Client: The target is HycA, the formate hydrogenlyase regulatory protein from Enterobacterales, a bacterial regulator of the formate hydrogenlyase system. The sequence may be one domain of it. The binder is a 69-residue minibinder.
Target sequence: MSTINEVTSQADYIAAQRSRLSAQWQAYHRTLINGITHSKIIHNHELICGHNHDARFLLFDHFMIRIQLNDDFYSRDICYCINVATPDQAERLLPFAHATLDENGTIDGSVNNRDTQAVTEHYLMKISVIYQCLFNSMHDNHSAHKELEKIILNR
Starting binder: EIYIRLTSDYIKFFYRNREYYFRSSDLKRYLSGDDSEDGKLFRKLLERFLEKNDDEEFLDYLEYLIENQ
What does the binding site look like?

Consultant: It mixes three surfaces. Target helices supply Arg30, Ile33, Asn34, Thr37 and His38. Target strands supply His45, Glu46, Leu47, Ile48 and Leu58. A loop adds Cys49, Gly50, His51 and Asn52. So there are greasy patches, polar spots and a negative charge at Glu46.

Every structure and every binding effect we discuss is computed, not measured. Whether any of these designs really binds is unknown.

Client: And how does the starting binder sit on it?

Consultant: In the model, its first strand lies along the target strand: the backbones of Ile4 and Leu6 hydrogen-bond with those of target Cys49 and Leu47. Arg5, Tyr10 and Lys12 all engage target Glu46. Phe49 and Phe58, from two binder helices, cover target Cys49, while Tyr61 and Tyr64 reach the target's helical side. This design is the first running best.

Client: Round one changes two strand residues. Characterise the predicted binding outcome of Leu6Ile together with Tyr10Ala.

Consultant: Impaired binding, by a large margin. Leu6 packs on target Leu47 and Cys49, and Tyr10 both hydrogen-bonds to and packs on target Glu46. With both mutations, the model finds no placement it trusts. Alanine has neither tyrosine's ring nor its hydroxyl, which probably hurts, but the pair doesn't show which mutation matters more. The starting design remains the running best.

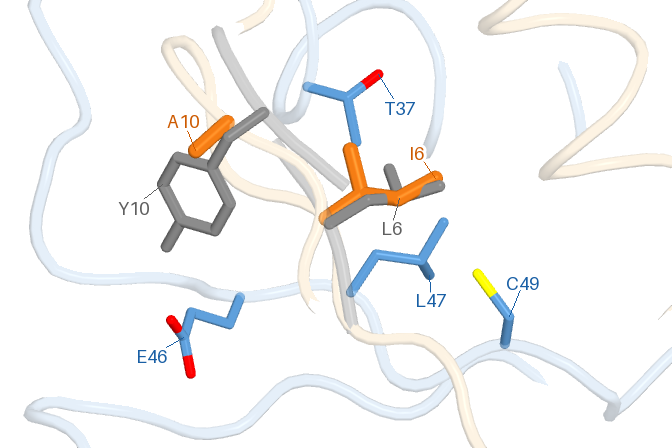
Leu6Ile and Tyr10Ala near target Thr37, Glu46, Leu47 and Cys49, with old side chains in gray, new ones in orange and target residues in blue. Dashes in these pictures mark polar contacts in a single prediction; the text goes by what most predictions agree on, which may be fewer bonds.

Client: Now the third helix. Any predicted binding penalty from Glu57Ala?

Consultant: Yes, a large penalty. Glu57 hydrogen-bonds to target His29 in the running best. Alanine has no polar side chain to replace that bond, a likely reason for the loss, and the modelled pose is no longer reliable. The running best is unchanged.

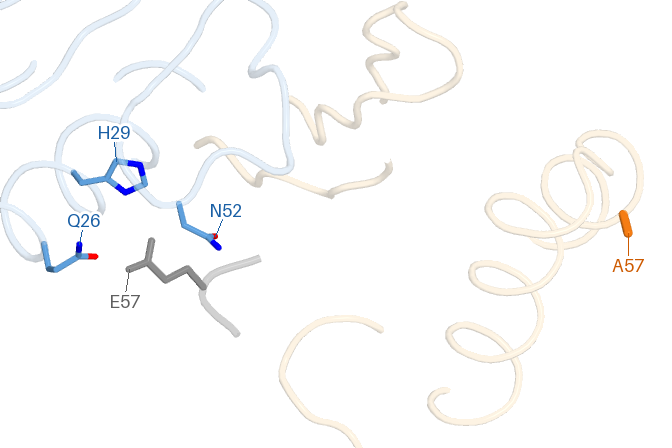
Glu57Ala, laid onto the earlier design's pose, near target Gln26, His29 and Asn52.

Client: Next door on that helix, is the Glu56Gln variant predicted to be worse at binding the target than the running best?

Consultant: No, it is roughly equivalent. Neither Glu56 nor its glutamine replacement holds a steady contact with the target, so removing the charge has little to disturb. Elsewhere, binder Arg5 gains a salt bridge with target Glu46 and packing on Ile48, yet the prediction barely moves. The mutation isn't carried forward.

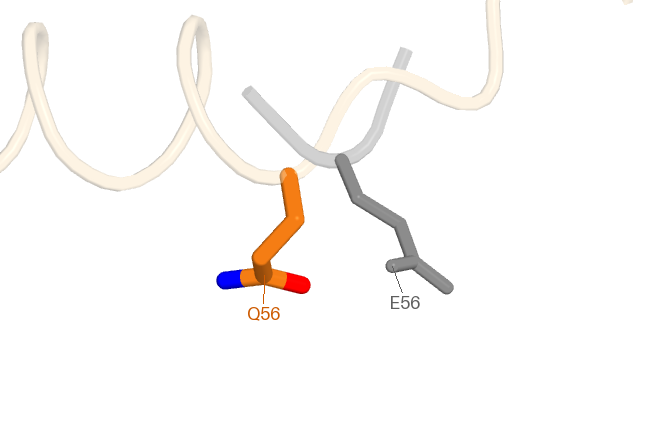
Glu56Gln on the binder's third helix, with no target residue close enough to be drawn.

Client: Would Phe58Tyr, one residue further on from position 57, be a step backward for this binder?

Consultant: Yes, predicted binding worsens greatly. Phe58 packs on target Cys49. Tyrosine keeps the aromatic ring but adds a polar hydroxyl, which may be unwelcome in that greasy contact. The model no longer offers a dependable pose, so the detail is uncertain. The running best stands.

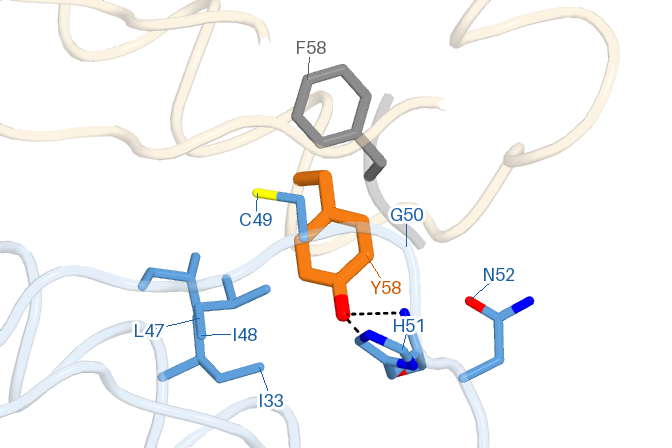
Phe58Tyr near target Ile33, Leu47, Ile48, Cys49, Gly50, His51 and Asn52.

Client: Back to the first strand. Characterise the predicted binding outcome of Leu6Met.

Consultant: Improved binding, and this variant becomes the running best. Met6 keeps everything Leu6 had: the backbone hydrogen bond with target Leu47 and the packing on Leu47 and Cys49. Methionine is also greasy, but more flexible, so it can suit the same patch. Arg5 again gains its salt bridge with Glu46 and packing on Ile48, but those same gains came with Glu56Gln and no improvement. The contacts therefore don't really explain the result.

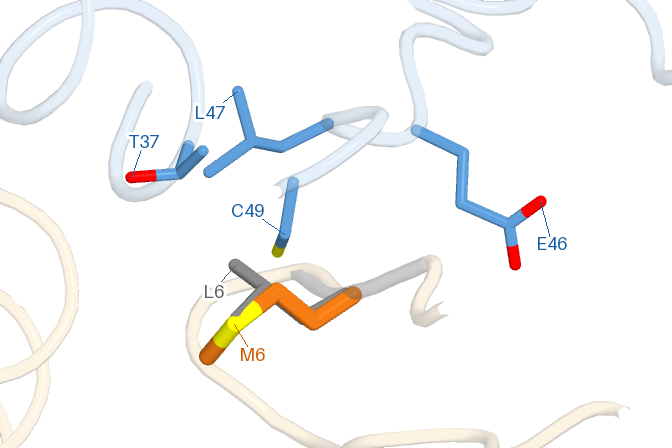
Leu6Met near target Thr37, Glu46, Leu47 and Cys49.

Client: With Met6 in place, any predicted binding penalty from Phe49Leu on the second helix?

Consultant: Yes, a large one. Phe49 packs on target Cys49, and Leu49 keeps no steady contact with the target at all. Leucine is greasy too, but it is smaller and lacks the flat ring, so it probably can't fill the same space. The Met6 design stays the running best.

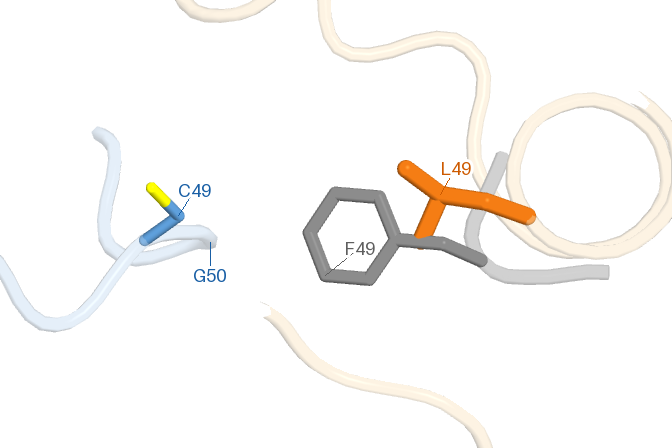
Phe49Leu near target Cys49 and Gly50.

Client: Is the Arg5Met variant, on the first strand, predicted to be worse at binding the target than the running best?

Consultant: Yes, it is worse, though not drastically. Arg5 forms salt bridges with target Glu46 and Asp61 and packs on Glu46, Ile48 and Leu58. Met5 keeps only the packing on Ile48 and Leu58. An uncharged side chain can't pair with those two acids, which plausibly accounts for the drop. Arg5 stays.

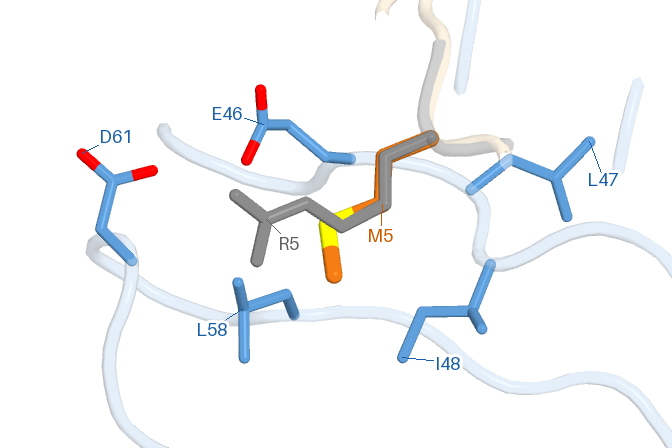
Arg5Met near target Glu46, Leu47, Ile48, Leu58 and Asp61.

Client: Would Tyr10Lys combined with Phe49Leu be a step backward for this binder?

Consultant: Yes, predicted binding worsens greatly, and no trustworthy pose emerges. Tyr10 touches target Glu46, and Phe49 packs on Cys49. Lysine could in principle attract Glu46, but Phe49Leu alone already carries a large predicted penalty, so this round can't tell us whether Lys10 helps or harms. The running best is unchanged.

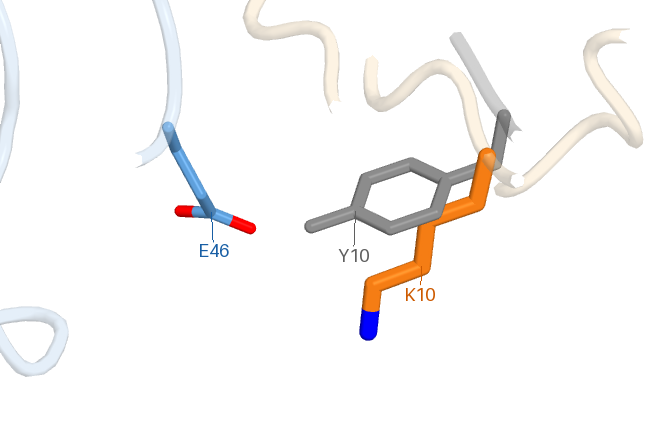
Tyr10Lys near target Glu46.

Client: Characterise the predicted binding outcome of Ile4Phe, near the start of the first strand.

Consultant: Impaired binding, by a large margin. Ile4 packs on target Cys49 and pairs with it through a backbone hydrogen bond. Phenylalanine is bulkier and may not fit in that spot, though the model gives no reliable pose to confirm it. Ile4 is kept.

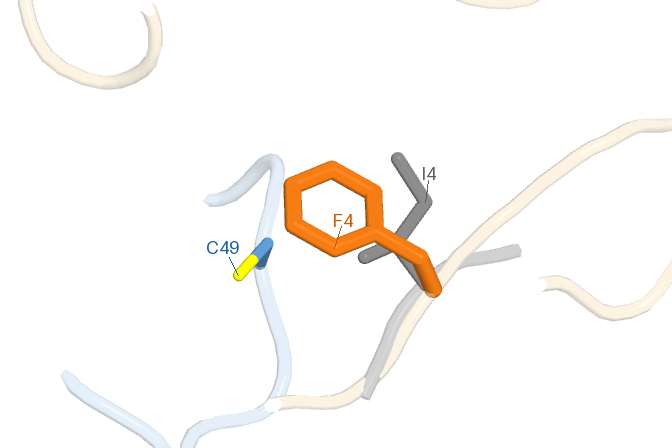
Ile4Phe near target Cys49.

Client: Now a loop residue that only grazes target Gly50, His51 and Asn52. Any predicted binding penalty from Asp55Tyr?

Consultant: Yes, a penalty, though not among the largest. Locally it looks like a gain: Tyr55 packs on target Cys49, Gly50, His51 and Asn52. But Arg5, elsewhere in the binder, loses its salt bridges with target Glu46 and Asp61. The likely reading is that the new packing doesn't repay those lost charge pairs. Asp55 stays in the running best.

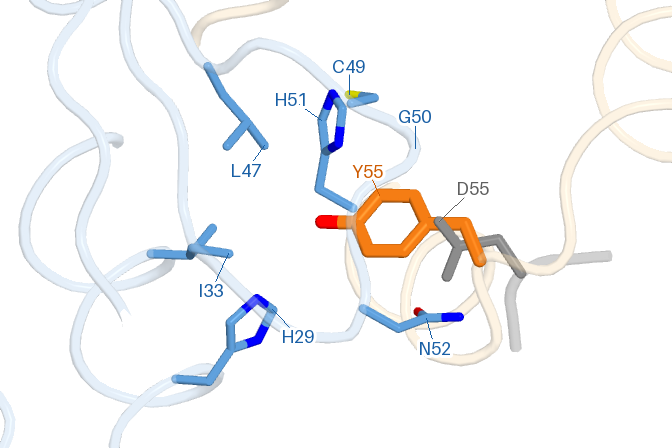
Asp55Tyr near target His29, Ile33, Leu47, Cys49, Gly50, His51 and Asn52.

Client: Ser8 follows the first strand. Is the Ser8Asp variant predicted to be worse at binding the target than the running best?

Consultant: Yes, it is much worse. Ser8 hydrogen-bonds to the backbone of target Thr37 through both its own backbone and its side chain, and packs on His38. Asp8 keeps only the His38 packing. Arg5 also loses its salt bridge with Glu46 and its packing on Ile48, and Tyr61 lets go of Ile33. A larger, charged side chain probably fits poorly where a small hydroxyl sat. The running best stands.

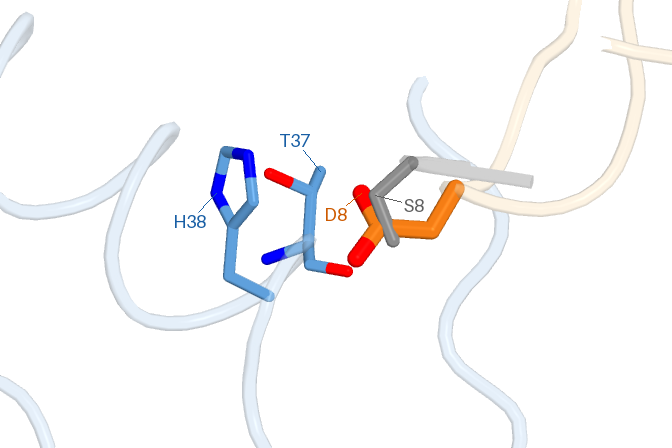
Ser8Asp near target Thr37 and His38.

Client: Would Arg5Gln combined with Ser8Pro be a step backward for this binder?

Consultant: Yes, predicted binding worsens greatly, with no pose worth trusting. Glutamine gives up the charge Arg5 uses with target Glu46 and Asp61, and proline lacks the hydroxyl Ser8 uses with Thr37. Either loss could contribute, but the round doesn't separate them. Neither mutation is carried forward.

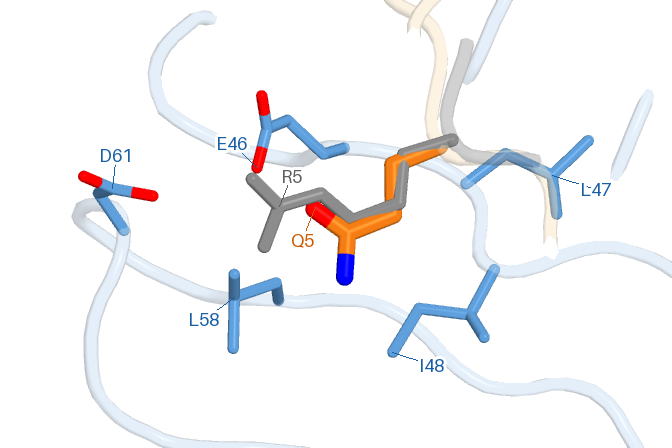
Arg5Gln near target Glu46, Leu47, Ile48, Leu58 and Asp61.

Client: Two neighbours on the third helix change together: Glu56Val and Glu57Ala. Characterise the predicted binding outcome.

Consultant: Improved binding, by a large margin, and this becomes the running best. Glu56 had no steady contact, while Val56 packs on target Arg30. Glu57 had only loose contact with Gln26, His29 and Asn52, while Ala57 packs on Ile33. Nearby, Asp60 now packs on and hydrogen-bonds to Asn34, and Phe49 adds Gly50.

There are losses too: Arg5 gives up Leu58 and its Asp61 salt bridge, and Ser8 its backbone bond with Thr37. Trading two charged residues for small greasy ones seems to let the helix engage the target better. Glu57Ala alone did badly in the starting design, so the gain can't be credited to Ala57 by itself; Val56 was never tested alone.

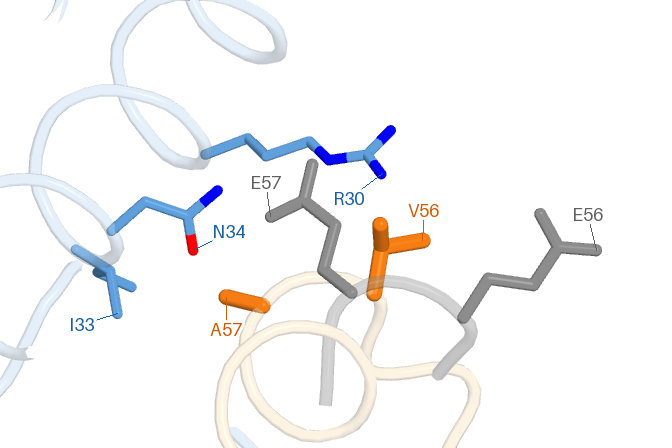
Glu56Val and Glu57Ala near target Arg30, Ile33 and Asn34, with the old binder laid onto the new pose.

Client: On this new background, any predicted binding penalty from Arg5Ile together with Thr7Asn, both on the first strand?

Consultant: None to speak of, and no bonus either. Arg5 now packs on target Glu46 and Ile48; Ile5 keeps only Glu46. Asn7 still packs on Glu46, as Thr7 did. Met6 loses its packing on Leu47, and Lys12 its salt bridge with Glu46, so the contacts alone would suggest something worse. They don't explain the tie. The running best is unchanged.

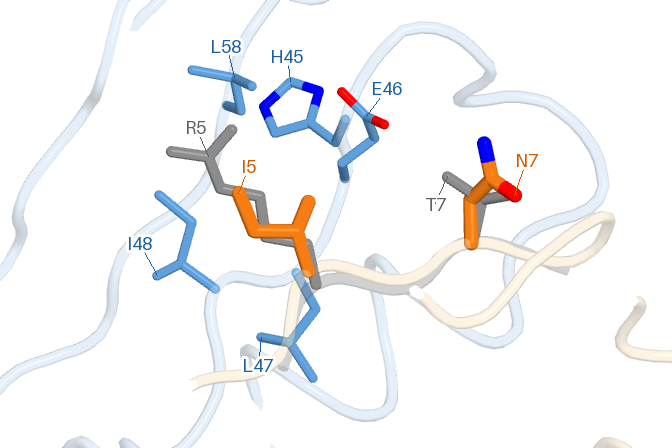
Arg5Ile and Thr7Asn near target His45, Glu46, Leu47, Ile48 and Leu58.

Client: Take one of those alone. Is the Arg5Ile variant predicted to be worse at binding the target than the running best?

Consultant: Yes, it is worse. Ile5 again packs on target Glu46 but not Ile48. Lys12 loses its salt bridge with Glu46, and Tyr10 its packing there. A greasy side chain offers nothing to that acid's charge, a plausible cause. Set beside the previous round, this suggests Asn7 offsets some of the cost of Ile5. Arg5 stays.

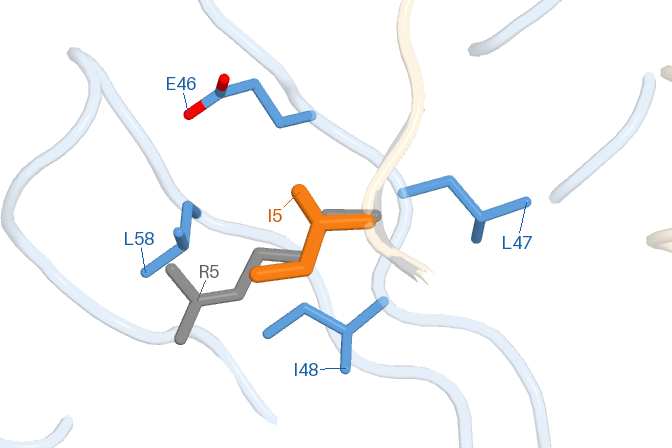
Arg5Ile near target Glu46, Leu47, Ile48 and Leu58.

Client: Would Arg5Ile with Tyr10Gly be a step backward for this binder?

Consultant: Yes, predicted binding worsens greatly, more than with Arg5Ile alone. That comparison points to Tyr10Gly as a real part of the damage. Tyr10 hydrogen-bonds to and packs on target Glu46; glycine, with no side chain, keeps no steady contact. Tyr64 gains a hydrogen bond to the backbone of His38, which evidently doesn't compensate. The running best holds.

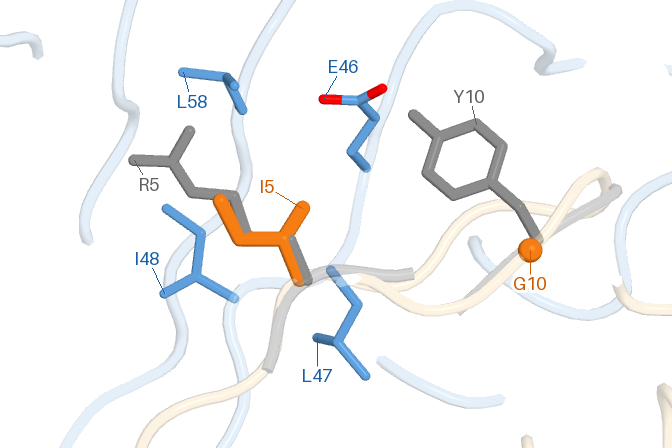
Arg5Ile and Tyr10Gly near target Glu46, Leu47, Ile48 and Leu58.

Client: Characterise the predicted binding outcome of Thr7Asn with Phe49Leu.

Consultant: Impaired binding, by a large margin. Leu49 loses the packing Phe49 makes on target Cys49 and Gly50, and Asn7 has only loose contact where Thr7 packs on Glu46. Binder Asp54 also loses its backbone hydrogen bond to Asn52. Arg5 regains a salt bridge with Asp61, to no visible benefit. Phe49Leu was costly alone on the earlier background, so it is the likelier culprit, but Asn7's share stays open. Neither is kept.

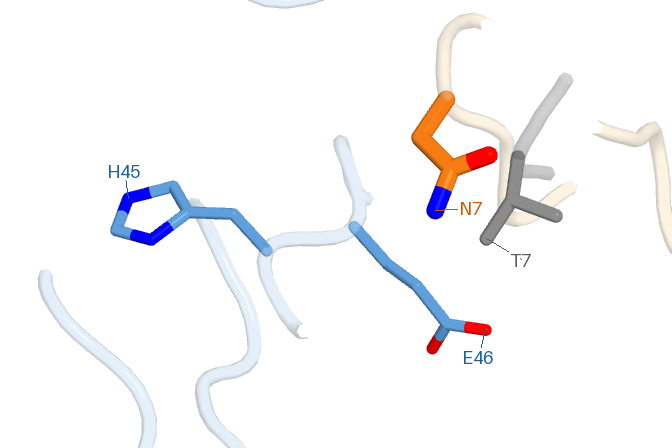
Thr7Asn near target His45 and Glu46.

Client: Any predicted binding penalty from Arg5Asp together with Ala57Leu?

Consultant: Yes, a large penalty, and the model has no firm pose. Asp5 would put a negative charge near target Glu46, also negative, so repulsion is a reasonable suspicion. Leu57 is bulkier than the alanine that packs on Ile33 and may crowd it. The two effects can't be separated here. The running best stays as it was.

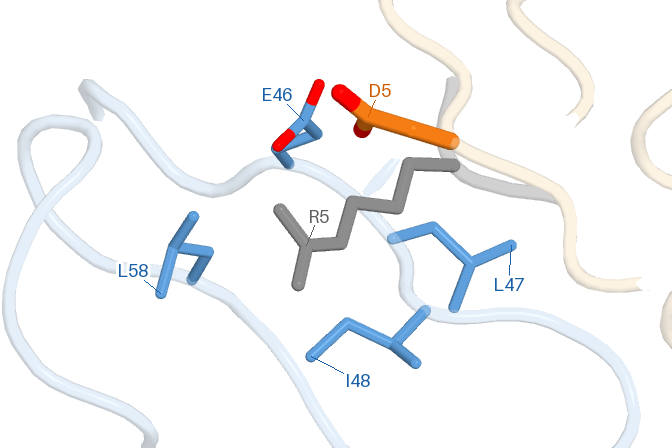
Arg5Asp, laid onto the earlier design's pose, near target Glu46, Leu47, Ile48 and Leu58.

Client: So which design finishes as the overall best?

Consultant: The one carrying Leu6Met, Glu56Val and Glu57Ala. It is predicted to bind far better than the starting design, with a confidently modelled interface.
Final binder: EIYIRMTSDYIKFFYRNREYYFRSSDLKRYLSGDDSEDGKLFRKLLERFLEKNDDVAFLDYLEYLIENQ

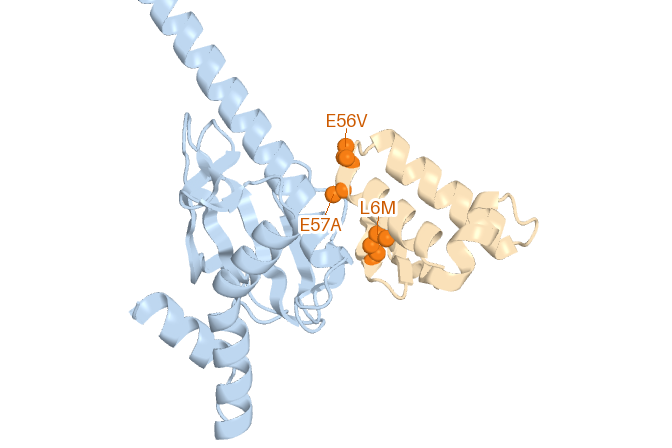
The whole final complex, with the target in pale blue, the binder in pale orange and the side chains that differ from the start as orange spheres.

Client: What does this target want from a binder?

Consultant: The predictions favor a first strand that pairs with target Leu47 and Cys49, with greasy side chains of the right size. Ile4 beats phenylalanine there, and Met6 beats leucine.

Around target Glu46, they favor Arg5, Tyr10 and Lys12. Methionine or isoleucine alone at position 5 is worse, although isoleucine alongside Asn7 breaks even. Tyr10 looks important, since glycine deepens the loss; alanine and lysine were seen only in failed pairs.

Over target Cys49, keep the full aromatic rings of Phe49 and Phe58. Leucine at 49 and tyrosine at 58 both cost a lot.

Facing target Arg30 and Ile33, small greasy residues at 56 and 57 do well as a pair, with Asp60 alongside bonding to Arg30 and Asn34. Alanine at 57 without valine at 56 failed in the starting design, so treat them as a unit.

Client: And what should a designer avoid?

Consultant: Avoid aspartate at position 8, where a small serine is favored, and be wary of bulk at 55: tyrosine gains packing there yet is predicted to bind less well. Negative charge at position 5 is also suspect, though it was tried only alongside Ala57Leu. Above all, don't simply tally contacts: new ones sometimes bring no predicted gain, and the best design gave some up.